# Fitting an antibody to a DUF3263 domain-containing protein

How does an antibody grip a surface where charged arginines lie among oily leucines and polar amides? Burying a charged or polar group strips away its water, and something must repay that cost. This is the problem posed by a mostly helical site on a DUF3263 domain-containing protein from Actinomycetes.

Target sequence: MTTDGLSEQDLAVLAVERDGWPGPGAKERAIRERLGITPTRYYQLLNALLDDPRALEHDPVTINRLRRLRDERRERR

Starting antibody Fv: VH: QVQLVQSGAEVKKPGASVKVSCKAFGYTFTGHDIHWVRQAPGQGLEWVGWIDSEDGETNYAQKFQGRVTMTRDTSISTAYMELSRLRSDDTAVYYCARLFIDELFHLPLDYWGQGTMVTVSS VL: DIQMTQSPSSVSASVGDRVTIACRASQSISSNLNWYQQRPGKAPQLLIYAADNLQSGVPSRFSGSGSGTDFTLTINSLQPEDFATYYCQQYFSARFTFGGGTKLEIK

In silico complex, binder last:
Amino acid sequence: MTTDGLSEQDLAVLAVERDGWPGPGAKERAIRERLGITPTRYYQLLNALLDDPRALEHDPVTINRLRRLRDERRERR
Amino acid sequence: QVQLVQSGAEVKKPGASVKVSCKAFGYTFTGHDIHWVRQAPGQGLEWVGWIDSEDGETNYAQKFQGRVTMTRDTSISTAYMELSRLRSDDTAVYYCARLFIDELFHLPLDYWGQGTMVTVSS
Amino acid sequence: DIQMTQSPSSVSASVGDRVTIACRASQSISSNLNWYQQRPGKAPQLLIYAADNLQSGVPSRFSGSGSGTDFTLTINSLQPEDFATYYCQQYFSARFTFGGGTKLEIK
């Protein structure tokens, strides 16, 4: 159990994002099996974590990577 | 092209139940959740809940807990919403909509059915 | 649940006008906000997602902005087809909620 303000579920979401996945199907299956939640709920949690200073402090590599991806993709729209 | 086609209008008496269907075309049904949203005459949009099309897990708005049941049949790419113990204030157009999860984790309701009018009259 | 408050509830405007519609969330939702357009007698259509991304096929006269609790939809140079009702909707929490709507009427 951590006391850094992130829940076990939050930490599990970040762990899934740190892992490499051969494709979106494999990631989706892992989300359902590891976390016991749907992909929709998973991405709601991930979106909240991307803007959470505690998540950035905990896992800056993952959070910064995902923030950069989000920023780069805005321009193609 | 993505299309959601809903069942036809229903007229019900108070206390009855209604089951609305939503058939999906043009995409892999199990890859996207189905949401249900209703709109009473002259009123705004009210979210009812969602169903995960792959595993059937549901999430309902608080006010509908205990009265709504969402199901799906993946063999015919169809989602269902059943609302029980109807009352006159359940009179509304009921929409289904597809949730799209894009590669940047956005969650829009990008395609909507045509709506199903449910009239509850005493 | 997160309450979404839209203002104004209605607005009258002329073709060519610039209109701004506000949406306020009862708590921070980051940028997890969508905008929908609903023409009379029709189903809603996605207009803007994630606060400021235009859906494919939506004219560039539409734009969105904001994050946290305060969001804005702007329509530059109104066209006749823009007279409709507009809804914001948050997807930050497990239970989605919509704003009460803003009806845009021709003056």

All structures and binding effects here come from computer prediction, and none from experiment. Numbering runs sequentially along each chain. Antibody residues are marked heavy or light, and unmarked residues belong to the target. Each mutant is built from and compared with the current lead, initially the starting design.

## 1. Heavy I101N + L104P

In CDR-H3, heavy Ile101 rests on Tyr43, and heavy Leu104 on Leu69 and Arg73. What happens with asparagine and proline in their places?

The mutant ranks about the same and is set aside. Heavy Asn101 only grazes Tyr43, and the heavy Asp102 salt bridge to Arg77 disappears. Heavy Pro104 now leans on Tyr43, perhaps compensating.

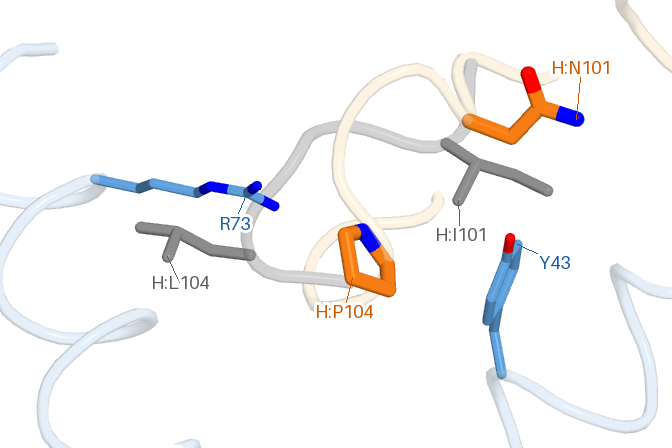
Heavy I101N + L104P near Tyr43 and Arg73, the old binder overlaid on the new pose, with old side chains gray, new ones orange and target residues blue. Throughout, dashed lines are the polar contacts of just the one model drawn; the description keeps to bonds found in a majority of the models.

## 2. Heavy F105N + light S93N

Heavy Phe105 lies against Leu46, Leu50 and Leu66. Its backbone hydrogen-bonds to Asn47, as that of light Ser93 does to Gln44. Can asparagines stand in?

A weaker binder is expected, and its placement is uncertain. An amide probably suits the leucine patch poorly, though either edit could be responsible.

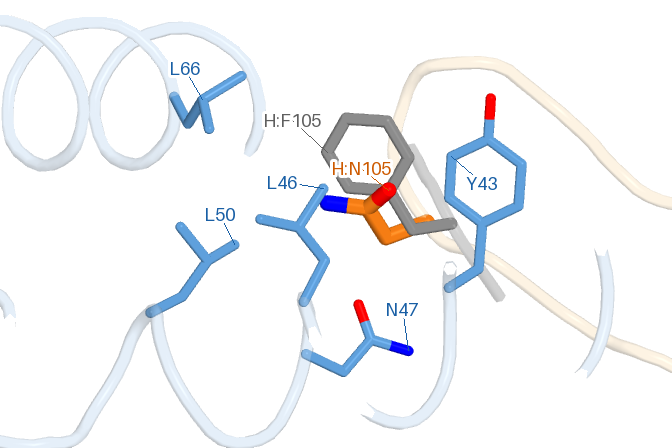
Heavy F105N beside Leu46, Asn47, Leu50 and Leu66.

## 3. Heavy G31L + E103Q + H106S + light A94F

Heavy Glu103 pairs with Arg73 and light Ala94 touches Arg41, while heavy Gly31 and His106 lack steady partners. What comes of changing all four?

The modelled interface improves, making this the current lead. Heavy Gln103 settles against Pro24 and Tyr43, and heavy Leu107 also reaches Tyr43; the other new side chains make only glancing contact. Covering the tyrosine may help, but no edit is tested alone.

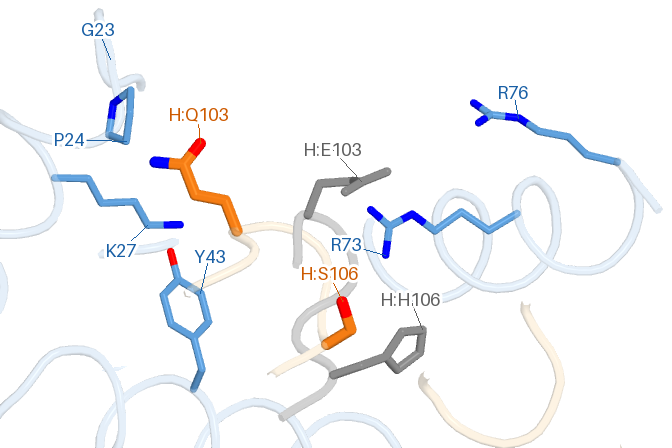
Heavy E103Q + H106S with Pro24, Tyr43 and Arg73.

## 4. Heavy L31I + light S30T

Heavy Leu31 brushes Gly25 and Glu28, and light Ser30 hydrogen-bonds to Asp51. Do such conservative swaps matter?

They are computed to be unfavorable. Heavy Ile31 has no steady contact, light Thr30 lacks the Asp51 bond, and light Asn32 loses its bond to Asn47. Branching near the backbone may disturb these contacts.

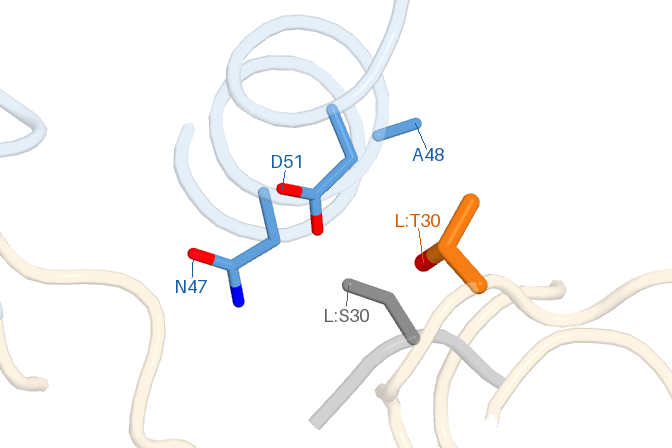
Light S30T near Asn47, Ala48 and Asp51.

## 5. Heavy Q103W + F105Q + light Y49W + F92N

Heavy Gln103 covers Pro24 and Tyr43, and heavy Phe105 the leucine patch and Arg70. Light Tyr49 skims Arg73, and light Phe92 sits on Ala48. Can the aromatic rings be redistributed?

This mutant ranks far worse, with no reliable pose. Trading two packed rings for amides is a plausible cause, as is crowding by the tryptophans.

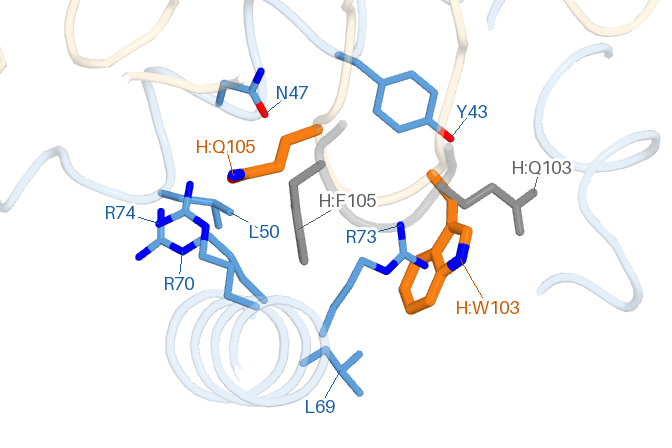
Heavy Q103W + F105Q among Tyr43, Leu50, Leu69 and Arg70.

## 6. Heavy W50S + D102W

Heavy Trp50 in CDR-H2 covers Thr38 and Thr40, while heavy Asp102 bridges to Arg73. What if one loop loses a tryptophan and another gains one?

The exchange is predicted to destabilize the complex greatly. No dependable arrangement emerges, so lost packing and lost charge pairing both remain suspects.

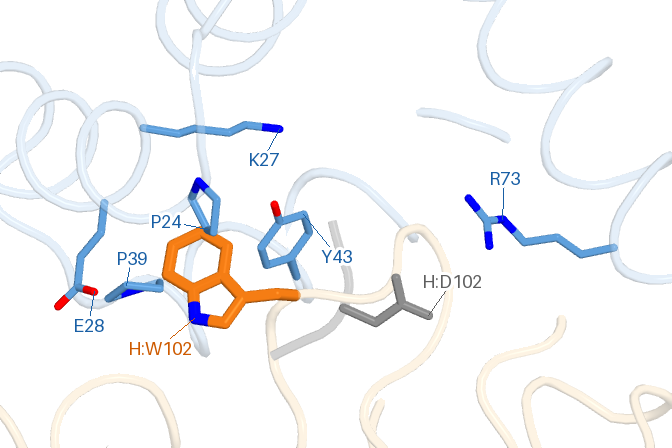
Heavy D102W with Pro24, Glu28, Tyr43 and Arg73.

## 7. Heavy D102V + light D52Y

These aspartates form salt bridges with Arg73 and Arg74, respectively. Will uncharged side chains serve?

The result is expected to be a much weaker binder, and it cannot be placed with confidence. Presumably valine and tyrosine cannot replace the attraction of two carboxylates to an arginine-rich helix.

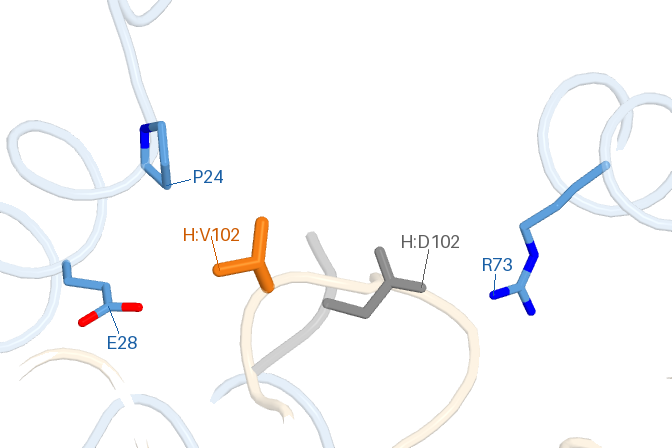
Heavy D102V near Pro24, Glu28 and Arg73.

## 8. Heavy L31G + P108W

Heavy Leu31 is at the fringe by Gly25 and Glu28, and heavy Pro108 has no steady target contact. Can edits here make a difference?

The pair ranks better and is carried forward. Heavy Gly31 just reaches Thr40 and heavy Trp108 finds no steady partner, yet the antibody shifts. Heavy Asp33 and Trp50 engage Arg41, while heavy Asp52 leaves Arg32 and hydrogen-bonds to Thr38. The edited residues' contacts do not explain the gain; altered loop shape might.

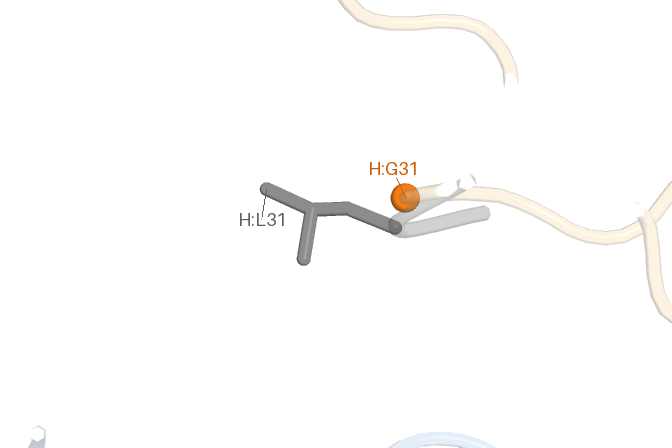
Heavy L31G, with the old binder overlaid on the new pose.

## 9. Heavy W50M + E54L

Heavy Trp50 now lies against Arg41, and heavy Glu54 pairs with Arg32 while touching Thr38. How do methionine and leucine fare?

The modelled interface deteriorates sharply. Heavy Met50 loses steady contact, heavy Leu54 meets Arg32 without a charge, and the pose shifts, breaking the heavy Asp33 and Asp52 bridges to Arg41. New bridges to Arg32 apparently cannot compensate.

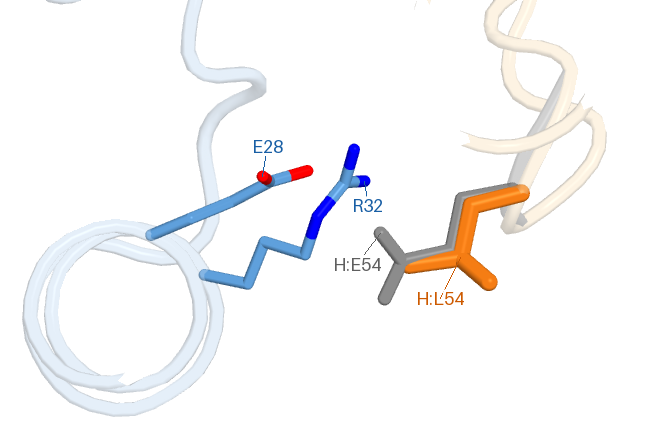
Heavy E54L near Glu28 and Arg32, the old binder overlaid on the new pose.

## 10. Light S30G + N53T

Light Ser30 hydrogen-bonds to Asp51, and light Asn53 grazes Arg74. What follows from glycine and threonine here?

The edits are predicted to stabilize the complex and join the current lead. Both new residues touch the target only faintly, but light Asn32 gains a bond to Asn47 and light Phe92 closes on Ala48. Threonine at light position 30 also gave up the Asp51 bond, so the positioning of neighbors may matter more than that bond.

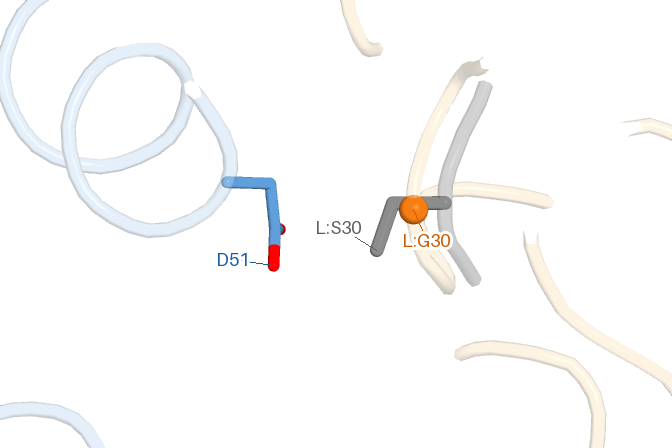
Light S30G beside Asp51.

## 11. Light N32R + F94N

Light Asn32 hydrogen-bonds to Asn47 and Asp51, while light Phe94 covers Gln44 and Leu45. What do an arginine and an asparagine offer?

They are computed to be strongly unfavorable. Light Arg32 keeps the Asn47 bond and bridges to Asp51, but approaches the positive Arg70. Light Asn94 loses Leu45. Repulsion and lost nonpolar packing may outweigh the new salt bridge.

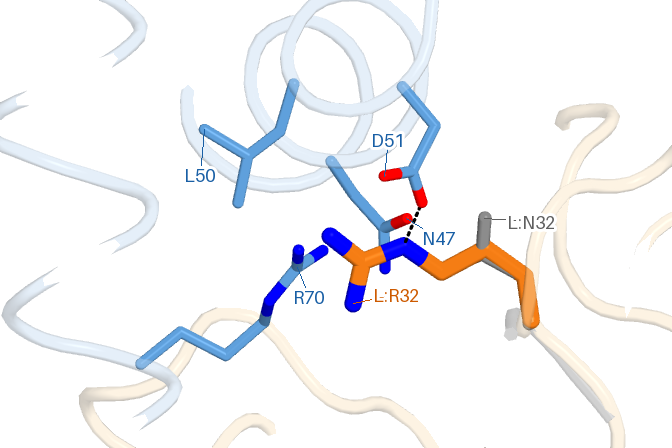
Light N32R with Asn47, Leu50, Asp51 and Arg70.

## 12. Heavy L107T + light F94L

Heavy Leu107 contacts Gln44 and Asn47, and light Phe94 contacts Gln44 and Leu45. What if both shrink?

A stronger binder is expected, and it becomes the current lead. Heavy Thr107 merely brushes Gln44, while light Leu94 spans Arg41, Gln44 and Leu45. Heavy Glu57 gains a bridge to Arg41, and heavy Ile101 reaches Gln44. Less bulk may let the loops settle around this helix.

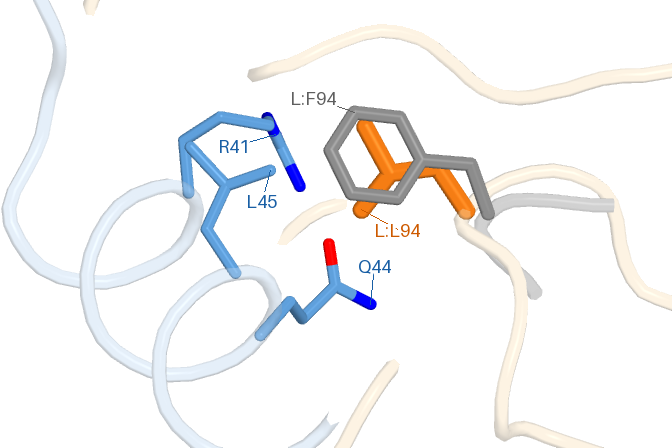
Light F94L against Arg41, Gln44 and Leu45.

## 13. Heavy E54T + D102Y

Heavy Glu54 pairs with Arg32, and heavy Asp102 now with Arg77. Can hydroxyl-bearing side chains replace these acids?

The mutant ranks far worse. Heavy Thr54 touches Thr38, and heavy Tyr102 lies on Arg77 with its backbone bonded to Asn47. Both salt bridges are gone, and the added backbone bonds seem a poor trade.

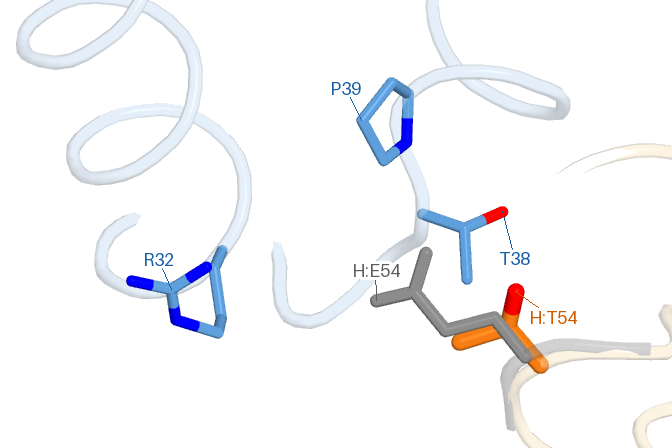
Heavy E54T near Arg32, Thr38 and Pro39.

## 14. Heavy D102T + light S31D

Heavy Asp102 holds Arg77, whereas light Ser31 hardly reaches Arg74. Can the negative charge move between chains?

The modelled interface deteriorates. Heavy Thr102 has no steady partner, and light Asp31 bridges to Arg74 but sits near the negative Asp51. That repulsion, or the accompanying rearrangement of CDR-H3 contacts, may contribute.

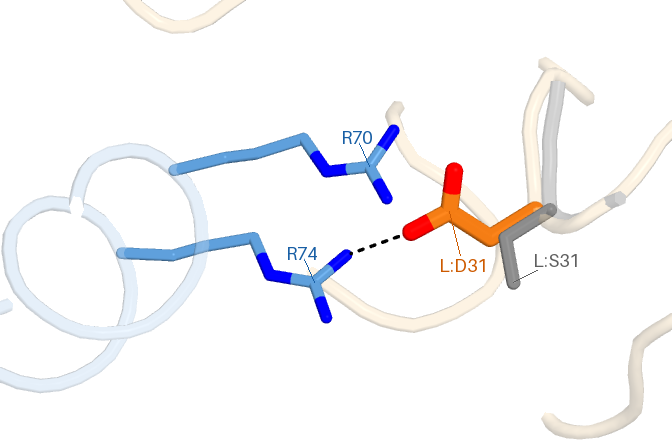
Light S31D with Arg70 and Arg74.

## 15. Heavy E54Y + D55Q

Both acids rest on Thr38, and heavy Glu54 also pairs with Arg32. How does CDR-H2 respond to tyrosine and glutamine?

A large destabilization is predicted, with no trustworthy pose. The loop likely needs its negative charge opposite Arg32 and Arg41, although added bulk could also matter.

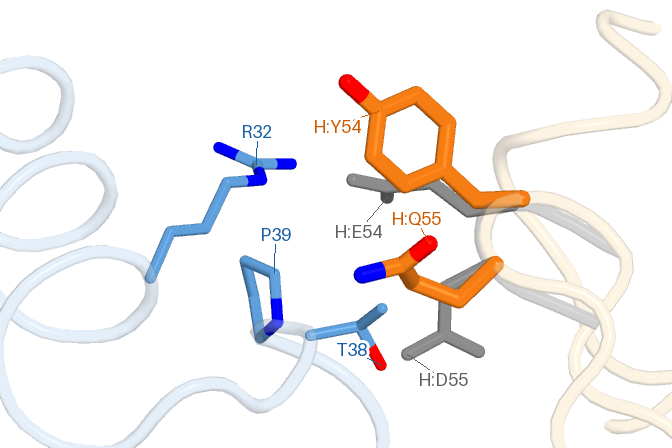
Heavy E54Y + D55Q overlaid on the earlier design's pose, near Arg32, Thr38 and Pro39.

## 16. Heavy T107H + light Y91D

Heavy Thr107 skims Gln44, and light Tyr91 skims Asn47 and Arg74. Are such lightly engaged positions free to change?

This pair is computed to be highly unfavorable. Heavy His107 presses on Gln44, light Asp91 has no steady contact, and light Asn32 loses its bond to Asn47. The tyrosine may have been supporting neighboring loops.

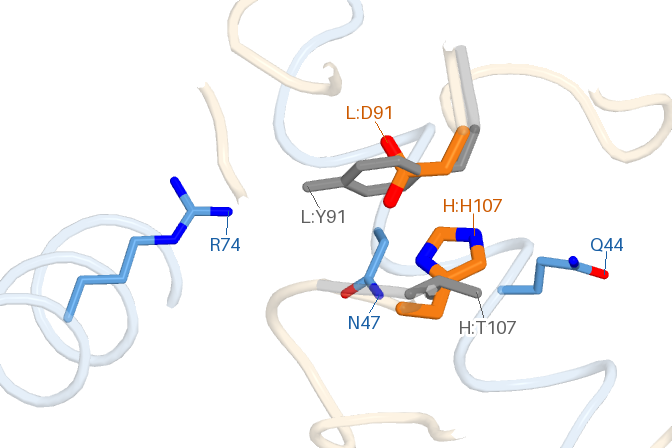
Heavy T107H + light Y91D with Gln44, Asn47 and Arg74.

## What does this target want?

The best design is mutant 12, which ranks far better than the start and has a confidently predicted interface. It carries heavy E103Q + H106S + L107T + P108W and light S30G + N53T + A94L.

Final sequence: VH: QVQLVQSGAEVKKPGASVKVSCKAFGYTFTGHDIHWVRQAPGQGLEWVGWIDSEDGETNYAQKFQGRVTMTRDTSISTAYMELSRLRSDDTAVYYCARLFIDQLFSTWLDYWGQGTMVTVSS VL: DIQMTQSPSSVSASVGDRVTIACRASQSIGSNLNWYQQRPGKAPQLLIYAADTLQSGVPSRFSGSGSGTDFTLTINSLQPEDFATYYCQQYFSLRFTFGGGTKLEIK

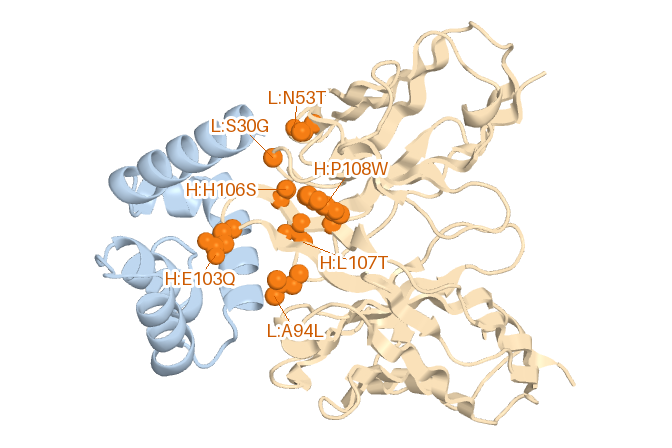
The final complex, with the target pale blue, the binder pale orange and side chains that differ from the start as orange spheres.

Because edits always come in groups, lessons about single positions are inferences. The predictions favor acids facing the arginines: heavy Asp33, Asp52 and Glu57 around Arg41, heavy Glu54 at Arg32, and heavy Asp102 at Arg77. Every mutant replacing heavy Asp102 ranks lower, although mutant 1 loses its bridge at no net cost.

They also favor aromatic rings at heavy Trp50 against Arg41, heavy Phe105 along the arginines from Arg70 to Arg77, and light Phe92 over Ala48. Aliphatic side chains suit heavy Ile101 on Tyr43, heavy Leu104 on the leucine patch and light Leu94 on Leu45, though the first two tolerate change in the starting design. Neutral light Asn32 serves both Asn47 and Asp51, and small residues are favored at light 30 and heavy 107.

The predictions argue against stripping acids from CDR-H2, replacing packed rings with small polar groups, and adding a salt bridge that brings its charge beside a like charge on the target.